# Designing a minibinder for O-acetyl-ADP-ribose deacetylase

The target was bacterial O-acetyl-ADP-ribose deacetylase.

Target sequence: MAIHYVVGDATSPIGSGSKVIAHICNNQGYWGKGFVMALSKKWPFIRDEYKKWYYNNNDTFKLGAVLALPVGENILVANIIGQEGIYKDKEGNPPIRYDELKTGLFYLTDLICAMRTNMPTSVHMPRIGCGLAGGEWKIVEPIIESTLCEAGIEVYVYDLK

Starting binder sequence: MKRVVLVIELDKNGKAKIKDKNTGEEIEAELDKDNEIKFKHKGEEVIVKLDKYSVTGFPKGDKKIVNALREPDPDDDDIKIILVYRE

Predicted structure:
């Protein structure tokens, strides 16, 4: 399966069937800049659930973990812990953690394949990990291909323009 | 390292049916008064805690990455939970 590139807003995913909006989160409980703000503007409880996950369940809130939340209209929002904090480290490395993003996308793949729905499920995302997380799309794109696409899941990547 | 995939169907009466997608093992459990489903799987206790929108849980005694999904079917009265973690 190929990745489909779309000009649009990933919080309004195109197409029919079941849809998952995937995005990257940090492991330190911050929710204040980037794509997460578009998500919480549309579904404010997502921020509340992310904060609750951080403060109340340290055993499951870690790099590579996924929390998927139903937002209605057969849409899930998948919060993937794929970045270490929100700043470059002391060695200048960006916050993205490619291996843990891959782990999270692989878990999301397993979750989707285990769903019992009569309609296809597609995944919709911004250029995940390539904004404030500091990732390079040339590295992230193959990760998406080797996880979601290899399992036969249609993927839509959204650019605002 | 093997992935465990469990599908949990929780009915309106608090009865839970757990199926291991890899082995076909089926387990019965109940949602308790603390909103937890507790069961034994491959000799290990698993605790699933439900919240209004989310699910958290992990095998007892191990710090594993546990990934949970409530299925987005608004027409189904039953709650369907998918847990994925590594042994």
């Amino acid at each position: 399966m190929a990745i489909h590139y779309v000009v649009g807003d990933a919080t309004s995913p195109i197409g029919s069937g079941s849809k998952v909006i995937a995005h990257i989160c940090n492991n330190q409980g911050y929710w204040g800049k980037g794509f997460v703000m578009a998500l919480s503007k549309k579904w404010p409880f997502i921020r509340d659930e992310y904060k609750k996950w951080y403060y109340n369940n340290n055993d499951t809130f870690k790099l590579g973990a996924v929390l998927a939340l139903p937002v209605g209209e057969n849409i899930l929002v998948a919060n993937i812990i794929g970045q270490e904090g929100i700043y470059k480290d002391k060695e200048g490395n960006p916050p993205i953690r490619y291996d843990e993003l891959k782990t999270g996308l692989f878990y999301l793949t397993d979750l989707i394949c285990a769903m019992r729905t009569n309609m296809p499920t597609s995944v919709h995302m911004p250029r995940i990990g390539c904004g404030l997380a500091g990732g390079e799309w040339k590295i992230v794109e193959p990760i998406i291909e080797s996880t979601l696409c290899e399992a036969g899941i249609e993927v839509y990547v959204y650019d605002l323009k | 390292m093997k992935r465990v995939v469990l599908v949990i169907e929780l009915d309106k009466n608090g009865k839970a049916k757990i199926k291991d997608k890899n082995t076909g093992e089926e387990i019965e459990a109940e949602l308790d008064k603390d909103n937890e489903i507790k069961f034994k799987h491959k000799g290990e206790e698993v605790i699933v805690k439900l919240d209004k929108y989310s699910v958290t849980g992990f095998p007892k005694g191990d710090k594993k990455i546990v990934n949970a999904l409530r299925e987005p079917d608004p027409d189904d009265d039953d709650i369907k939970i998918i847990l994925v973690y590594r042994e």

All structures and outcomes here were predicted by computer, and none was tested in the lab.

Trial 1. Alanine in place of the binder's Arg70, with aspartate in place of Glu71, was predicted to impair binding. Glu71 had rested against the target's Met115 and hydrogen-bonded to its Arg116 backbone, while Arg70 had only grazed the surface. The shorter aspartate may have fallen short of that bond, but the variant could not be placed reliably. The starting design remained the template, the best design so far and the basis for the next swaps.

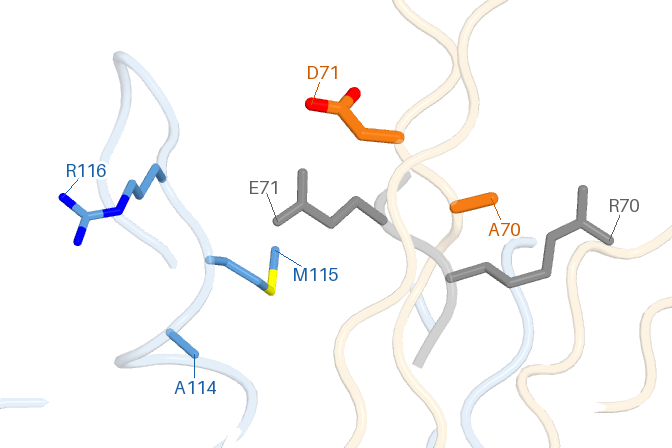
Aspartate in place of Glu71 and alanine in place of Arg70, with old side chains gray, new ones orange and the target's Ala114, Met115 and Arg116 blue. Only one of the repeated predictions is pictured each time, with dashes for its possible hydrogen bonds; the description keeps to bonds found in a majority of the models.

Trial 2. Arginine in place of Leu69 and glycine in place of Asp73 were together predicted to impair binding. Leu69 had nestled among the target's Ala68, Leu76, Leu111 and Met115, whereas Asp73 had made little contact. A charged arginine plausibly suited that hydrophobic patch poorly, though no dependable complex emerged to confirm it.

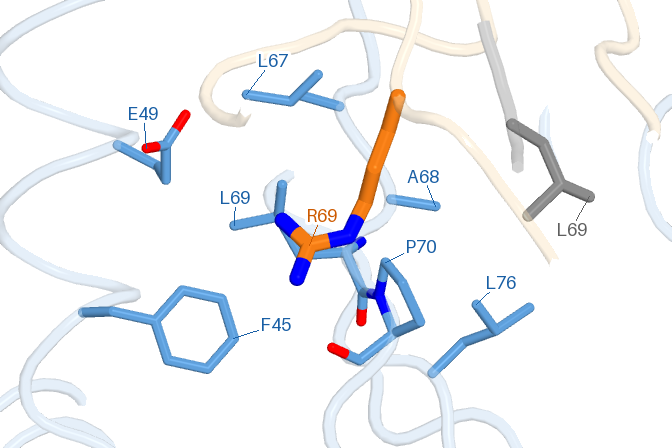
Arginine in place of Leu69, overlaid on the earlier pose near the target's Ala68, Pro70 and Leu76.

Trial 3. Alanine went in place of Asn67 and glutamate in place of Arg86. The pair was predicted to improve binding and entered the template. Asn67 had touched the target's Ala65, Val66 and Tyr107 and hydrogen-bonded to that valine's backbone; alanine merely brushed the valine. Glu86 kept the arginine's hydrogen bond and packing with target Tyr107, a ring that the binder's Val66 now met and its Ile65 left. These contacts did not readily explain the gain.

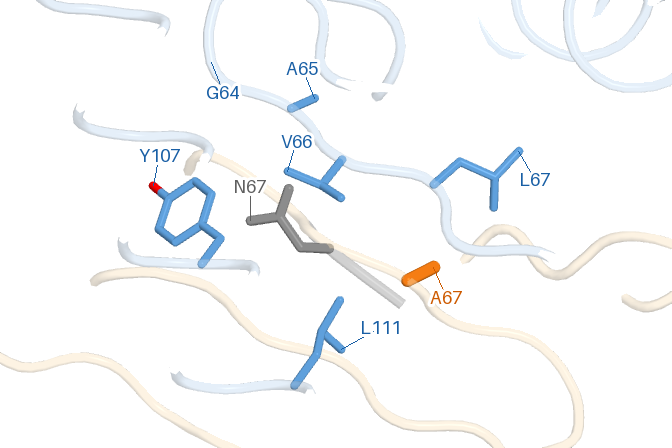
Alanine in place of Asn67, beside the target's Val66, Tyr107 and Leu111.

Trial 4. Glutamate in place of Lys64, combined with isoleucine in place of Leu69, was predicted to impair binding severely. In this template, Lys64 had only skimmed the target's Lys62, and Leu69 the target's Ala68. Such light contacts offered little explanation, and the variant's position was uncertain. Isoleucine's branching close to the backbone may have fitted badly, but neither swap was tested alone.

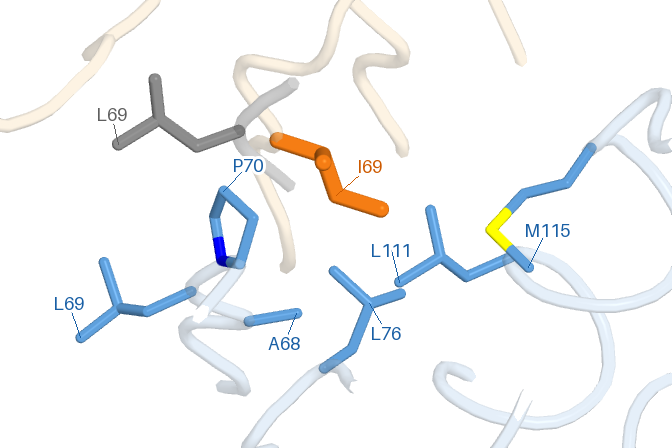
Isoleucine in place of Leu69, with the target's Ala68, Leu76, Leu111 and Met115.

Trial 5. Putting valine in place of Arg3 and histidine in place of Ala67 was predicted to impair binding greatly. Arg3 had lain against the target's Tyr107 and formed a salt bridge with its Asp110, which valine could not supply. Histidine may also have crowded the approach to the target's Val66. Without a trustworthy model of the complex, either explanation remained possible.

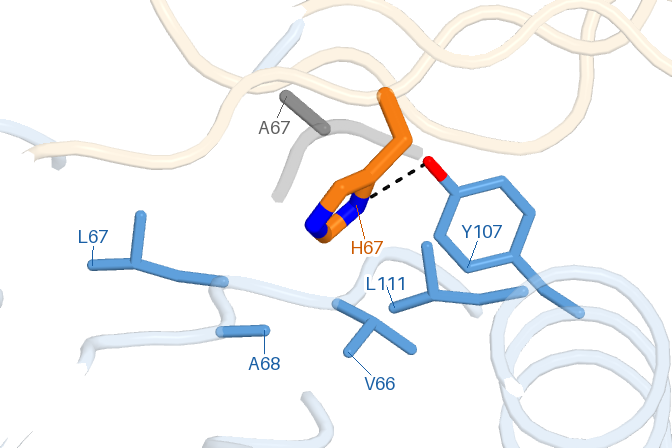
Histidine in place of Ala67, near the target's Val66, Tyr107 and Leu111.

Trial 6. Serine in place of Lys21, methionine in place of Ala67 and valine in place of Ile82 were jointly predicted to impair binding. Met67 made a backbone hydrogen bond with the target's Val66 and touched its Leu67. However, Ser21 lost the lysine's contact with target Ala114, and Val82 kept target Leu111 and Ala114 but no longer reached Met115. Thinner coverage of this nonpolar surface may have outweighed the new contacts.

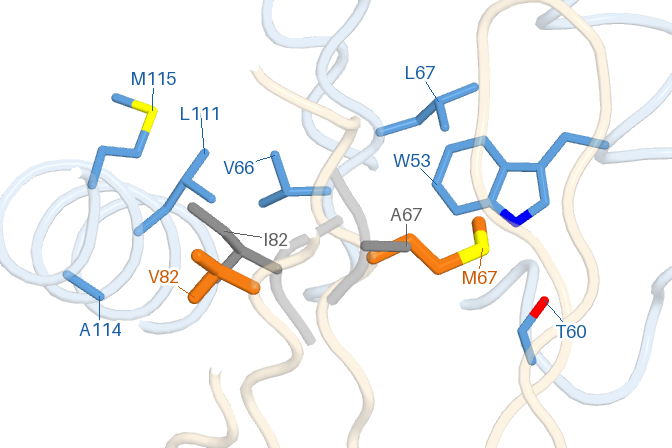
Methionine in place of Ala67 and valine in place of Ile82, with the target's Val66, Leu67, Leu111, Ala114 and Met115.

Trial 7. Lysine in place of both Asn22 and Tyr53 was predicted to improve binding greatly, and the variant became the template. Binder position 22 had no lasting contact before or after. Tyr53 had leaned on the target's Phe45 and Glu49, which Lys53 left alone. Meanwhile, the binder's Ala67 settled against target Val66, and its Arg70 against target Pro70. Releasing the tyrosine's loop perhaps let that strand seat better, although the swaps' effects could not be separated.

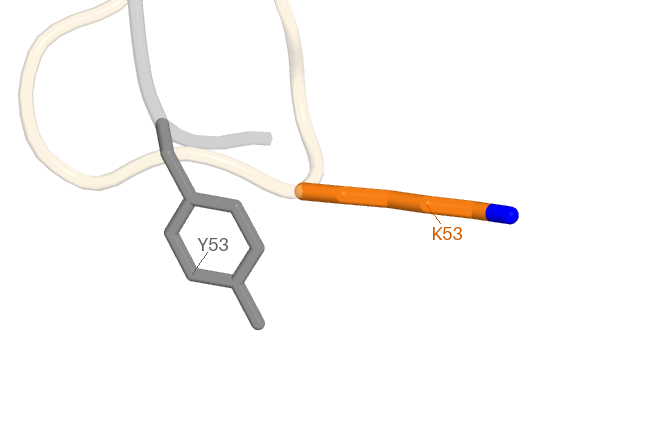
Lysine in place of Tyr53, with the old binder overlaid on the new pose and no target residue near enough to draw.

Trial 8. This trial put asparagine in place of Phe58, isoleucine in place of Pro59 and valine in place of Ile65, a combination predicted to impair binding. Phe58 had fitted against the target's Trp53, Thr60 and Leu67, but the small, polar asparagine only grazed the target's Asn58. Binder position 59 stayed out of contact, and position 65 still just brushed target Thr60, leaving the lost aromatic ring as the likeliest cause.

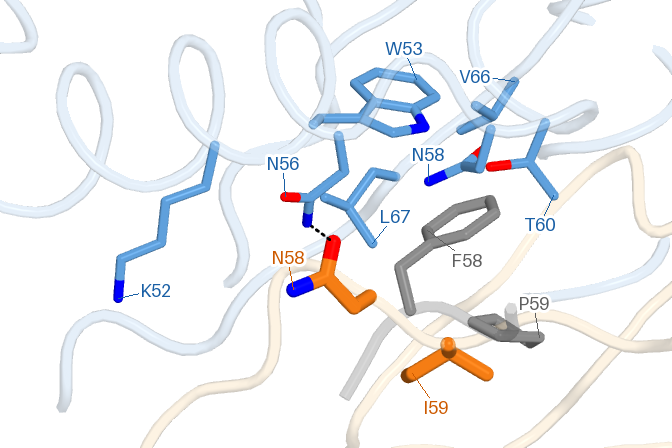
Asparagine in place of Phe58 and isoleucine in place of Pro59, near the target's Trp53, Asn58, Thr60 and Leu67.

Trial 9. A single swap, tyrosine in place of Asp51, was predicted to impair binding sharply. Neither side chain held a steady contact, yet the binder shifted. Its Ile65 gained target Thr60, but Phe58 left target Trp53, Ala67 left target Tyr107, and Arg70 lost its backbone hydrogen bond with target Ala68. The harm seemed indirect, possibly arising from a change in loop shape.

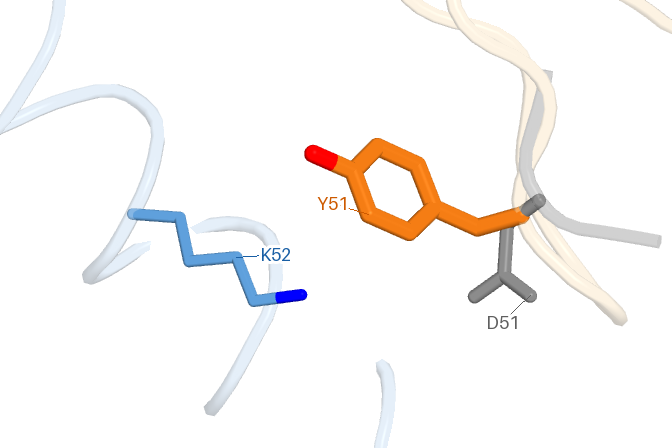
Tyrosine in place of Asp51 near the target's Lys52, with the old binder overlaid on the new pose.

Trial 10. Alanine in place of each of Arg3, Pro59 and Lys80 was predicted to impair binding by a wide margin. Of these, only Arg3 had engaged the target. Ala3 lost the salt bridge to target Asp110 and scarcely reached target Tyr107. The binder's Glu86 and Phe58 also lost packing, despite new contacts from its Lys53 and Lys64. As in trial 5, removing Arg3 was a reasonable suspect, though losing the proline could also have loosened its loop.

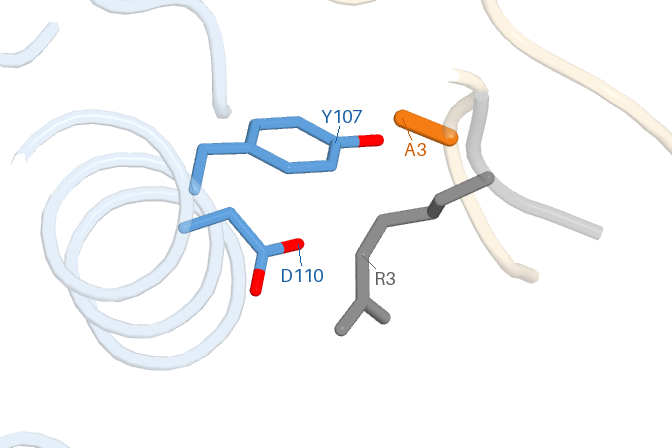
Alanine in place of Arg3, beside the target's Tyr107 and Asp110.

Trial 11. Alanine in place of Pro72 was predicted to improve binding and joined the template. Proline had touched the target's Pro70 and Leu76, while alanine kept only Pro70, so the contacts alone did not account for the result. Freeing the backbone from proline's ring may have let the loop sit more comfortably.

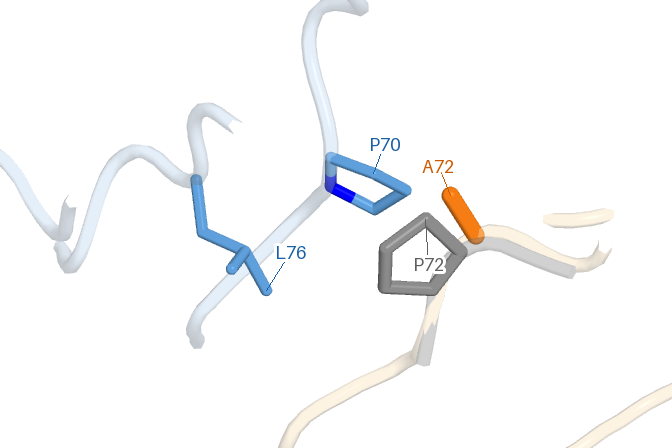
Alanine in place of Pro72, next to the target's Pro70 and Leu76.

Trial 12. Tyrosine in place of Phe58 was predicted to impair binding heavily. The new ring stayed against the target's Thr60 but lost its Trp53 and Leu67, and the binder's Asp51 came near the like-charged target Glu49. Since the swap added only a hydroxyl group, this site appeared to have little tolerance for extra length or polarity at the ring's tip.

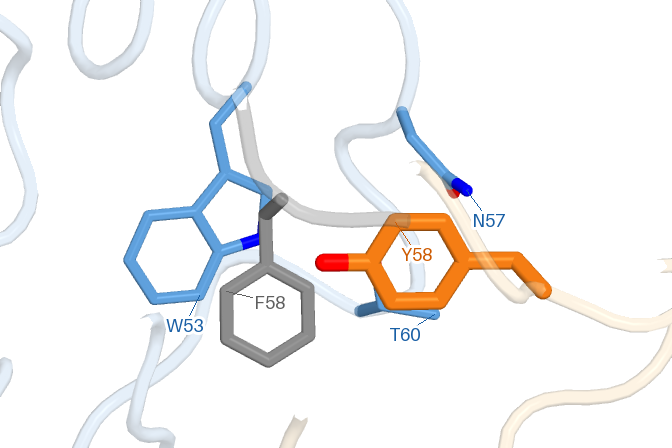
Tyrosine in place of Phe58 near the target's Trp53, Asn57 and Thr60, with the old binder overlaid on the new pose.

Trial 13. Aspartate in place of Val7, methionine in place of Lys21 and aspartate in place of Lys64 were predicted to improve binding, and all passed into the template. Val7 had hardly met the target's Arg116, whereas Asp7 formed a salt bridge with it. Lys64 had sat near the target's Lys62, and Asp64 turned that likely repulsion into a salt bridge. Met21 preserved the contact with target Ala114, while the binder's Glu71 slipped off target Met115. Better charge matching probably drove the gain.

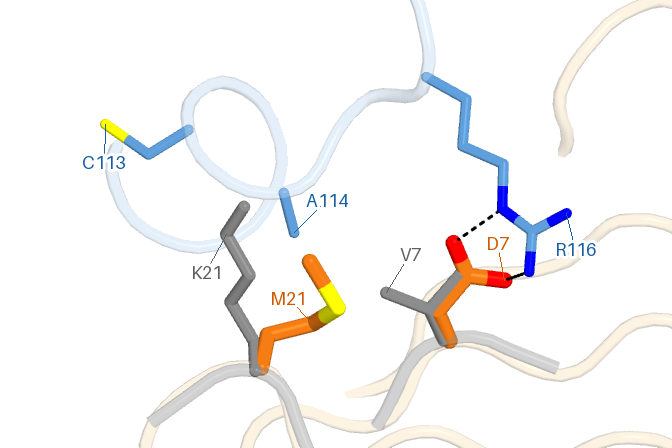
Aspartate in place of Val7 and methionine in place of Lys21, with the target's Cys113, Ala114 and Arg116.

Trial 14. On its own, lysine in place of Phe58 was predicted to impair binding severely. Packing against the target's Trp53, Thr60 and Leu67 vanished, along with a backbone hydrogen bond to its Asn57, leaving only a glancing touch on its Asp59. A flexible, charged chain apparently could not stand in for the flat, nonpolar ring.

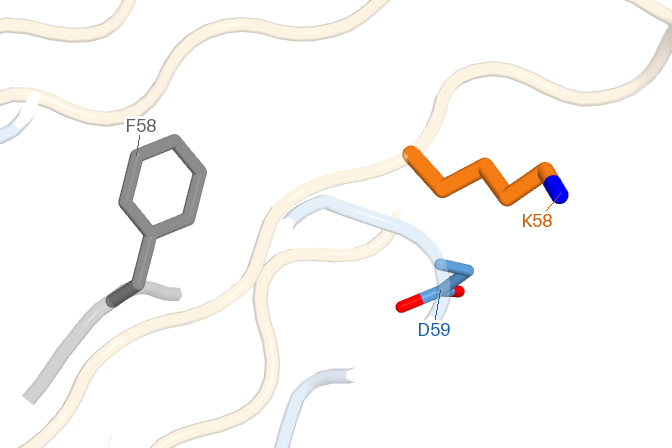
Lysine in place of Phe58 near the target's Asp59, with the old binder overlaid on the new pose.

Trial 15. Restoring valine in place of Asp7 and lysine in place of Asp64 was predicted to impair binding greatly. The salt bridges to the target's Arg116 and Lys62 disappeared, as did packing between binder Met21 and target Ala114, and between binder Lys60 and target Asn57. Because Met21 was still present, this pointed to the aspartates as the source of the gain in trial 13, without showing which mattered more.

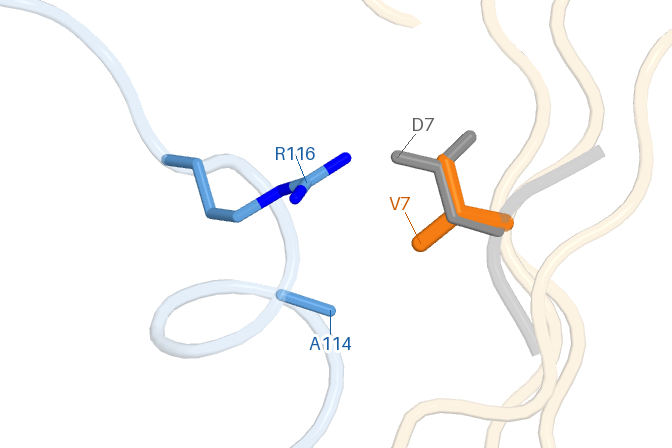
Valine in place of Asp7, beside the target's Ala114 and Arg116.

Trial 16. Methionine in place of Lys60, paired with phenylalanine in place of Ile82, was predicted to impair binding sharply. Lys60 had touched the target's Asn57 and formed a salt bridge with its Asp59; methionine did neither. Phe82 retained target Ala114 and Met115 but lost Leu111, and the bridge from binder Asp7 to target Arg116 also broke. The missing charge, the bulkier ring or both could have been responsible.

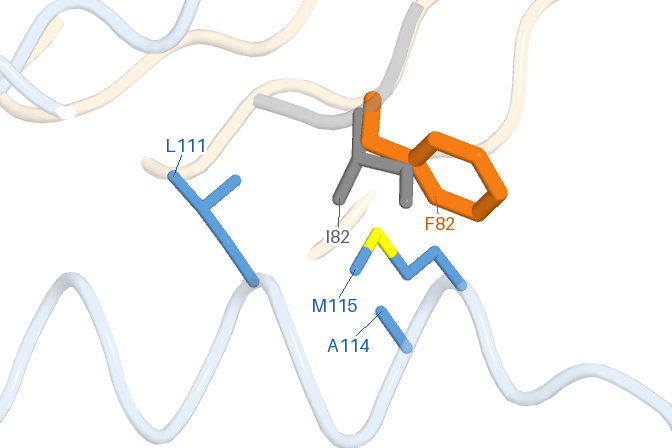
Phenylalanine in place of Ile82, with the target's Leu111, Ala114 and Met115.

Trial 17. Valine in place of Gly57 was predicted to impair binding by a large amount. Glycine had lightly touched the target's Glu49 and Leu67, while valine found no stable partner. New contacts appeared, including a salt bridge from binder Asp51 to target Lys52, but the binder's Phe58 lost its backbone hydrogen bond to target Asn57, and its Val5 and Met21 lost packing. Glycine may have allowed a loop shape that valine resisted.

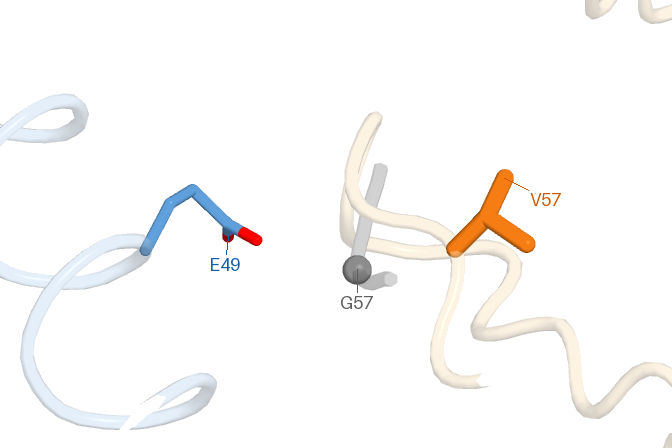
Valine in place of Gly57, near the target's Glu49.

Trial 18. Threonine in place of Ser54 and glycine in place of Thr56 were predicted to leave binding about unchanged, so the template stood. Binder position 54 made no regular contact either way. Thr56's hydrogen bond and packing with the target's Glu49 were lost, but the backbone of binder Gly57 bonded to that glutamate instead, perhaps making up the difference.

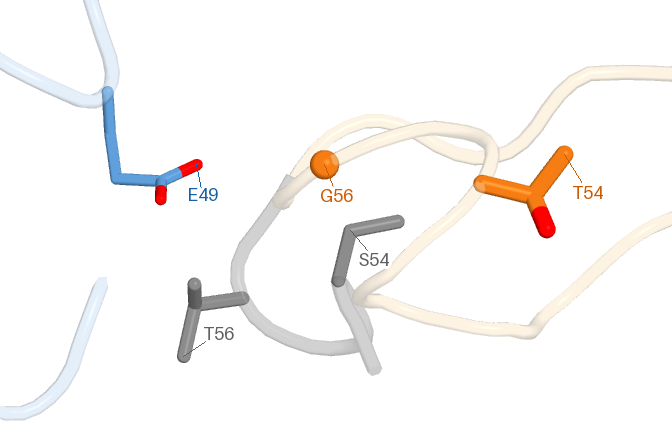
Glycine in place of Thr56 and threonine in place of Ser54 near the target's Glu49, with the old binder overlaid on the new pose.

The best design was the template from trial 13, which was predicted to bind far better than the start and had a confidently modelled interface. Its accumulated swaps gave it Asp7, Met21, Lys22, Lys53, Asp64, Ala67, Ala72 and Glu86.

Final binder sequence: MKRVVLDIELDKNGKAKIKDMKTGEEIEAELDKDNEIKFKHKGEEVIVKLDKKSVTGFPKGDKDIVAALREADPDDDDIKIILVYEE

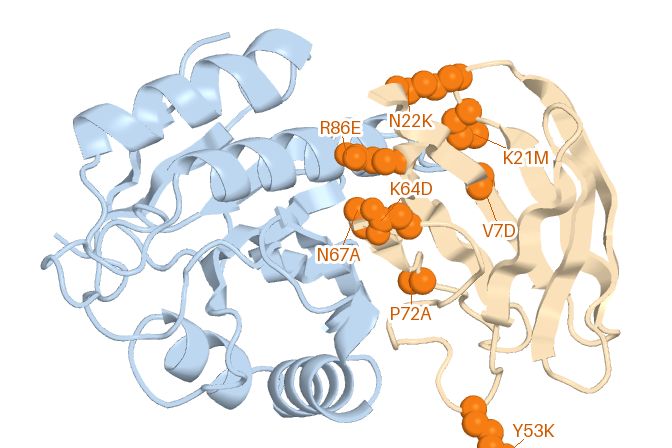
The whole final complex, with the target pale blue, the binder pale orange and side chains that differ from the start as orange spheres.

For this target, the predictions favored a binder strand, residues 66 to 70, paired backbone to backbone with the target's Val66 and Ala68. Alongside it, the binder's Ala67, Leu69, Ile82 and Val84 covered the hydrophobic surface around target Leu111 and Met115. A small side chain at 67, leucine at 69 and isoleucine at 82 fared best, though all were tested only alongside other swaps. Single swaps gave firmer support to phenylalanine at binder position 58, against the target's Trp53, Thr60 and Leu67, as well as to glycine at 57, aspartate at 51 and alanine at 72.

Around that core, the predictions favored complementary charges: binder Arg3 opposite target Asp110, binder Lys60 opposite target Asp59, binder Asp64 opposite target Lys62, and binder Asp7 and Glu9 opposite target Arg116. They argued against breaking these pairs, putting polar or charged groups at binder position 58, and adding bulk at positions 51 or 57, where residues with little direct contact still seemed to help hold the interface in shape.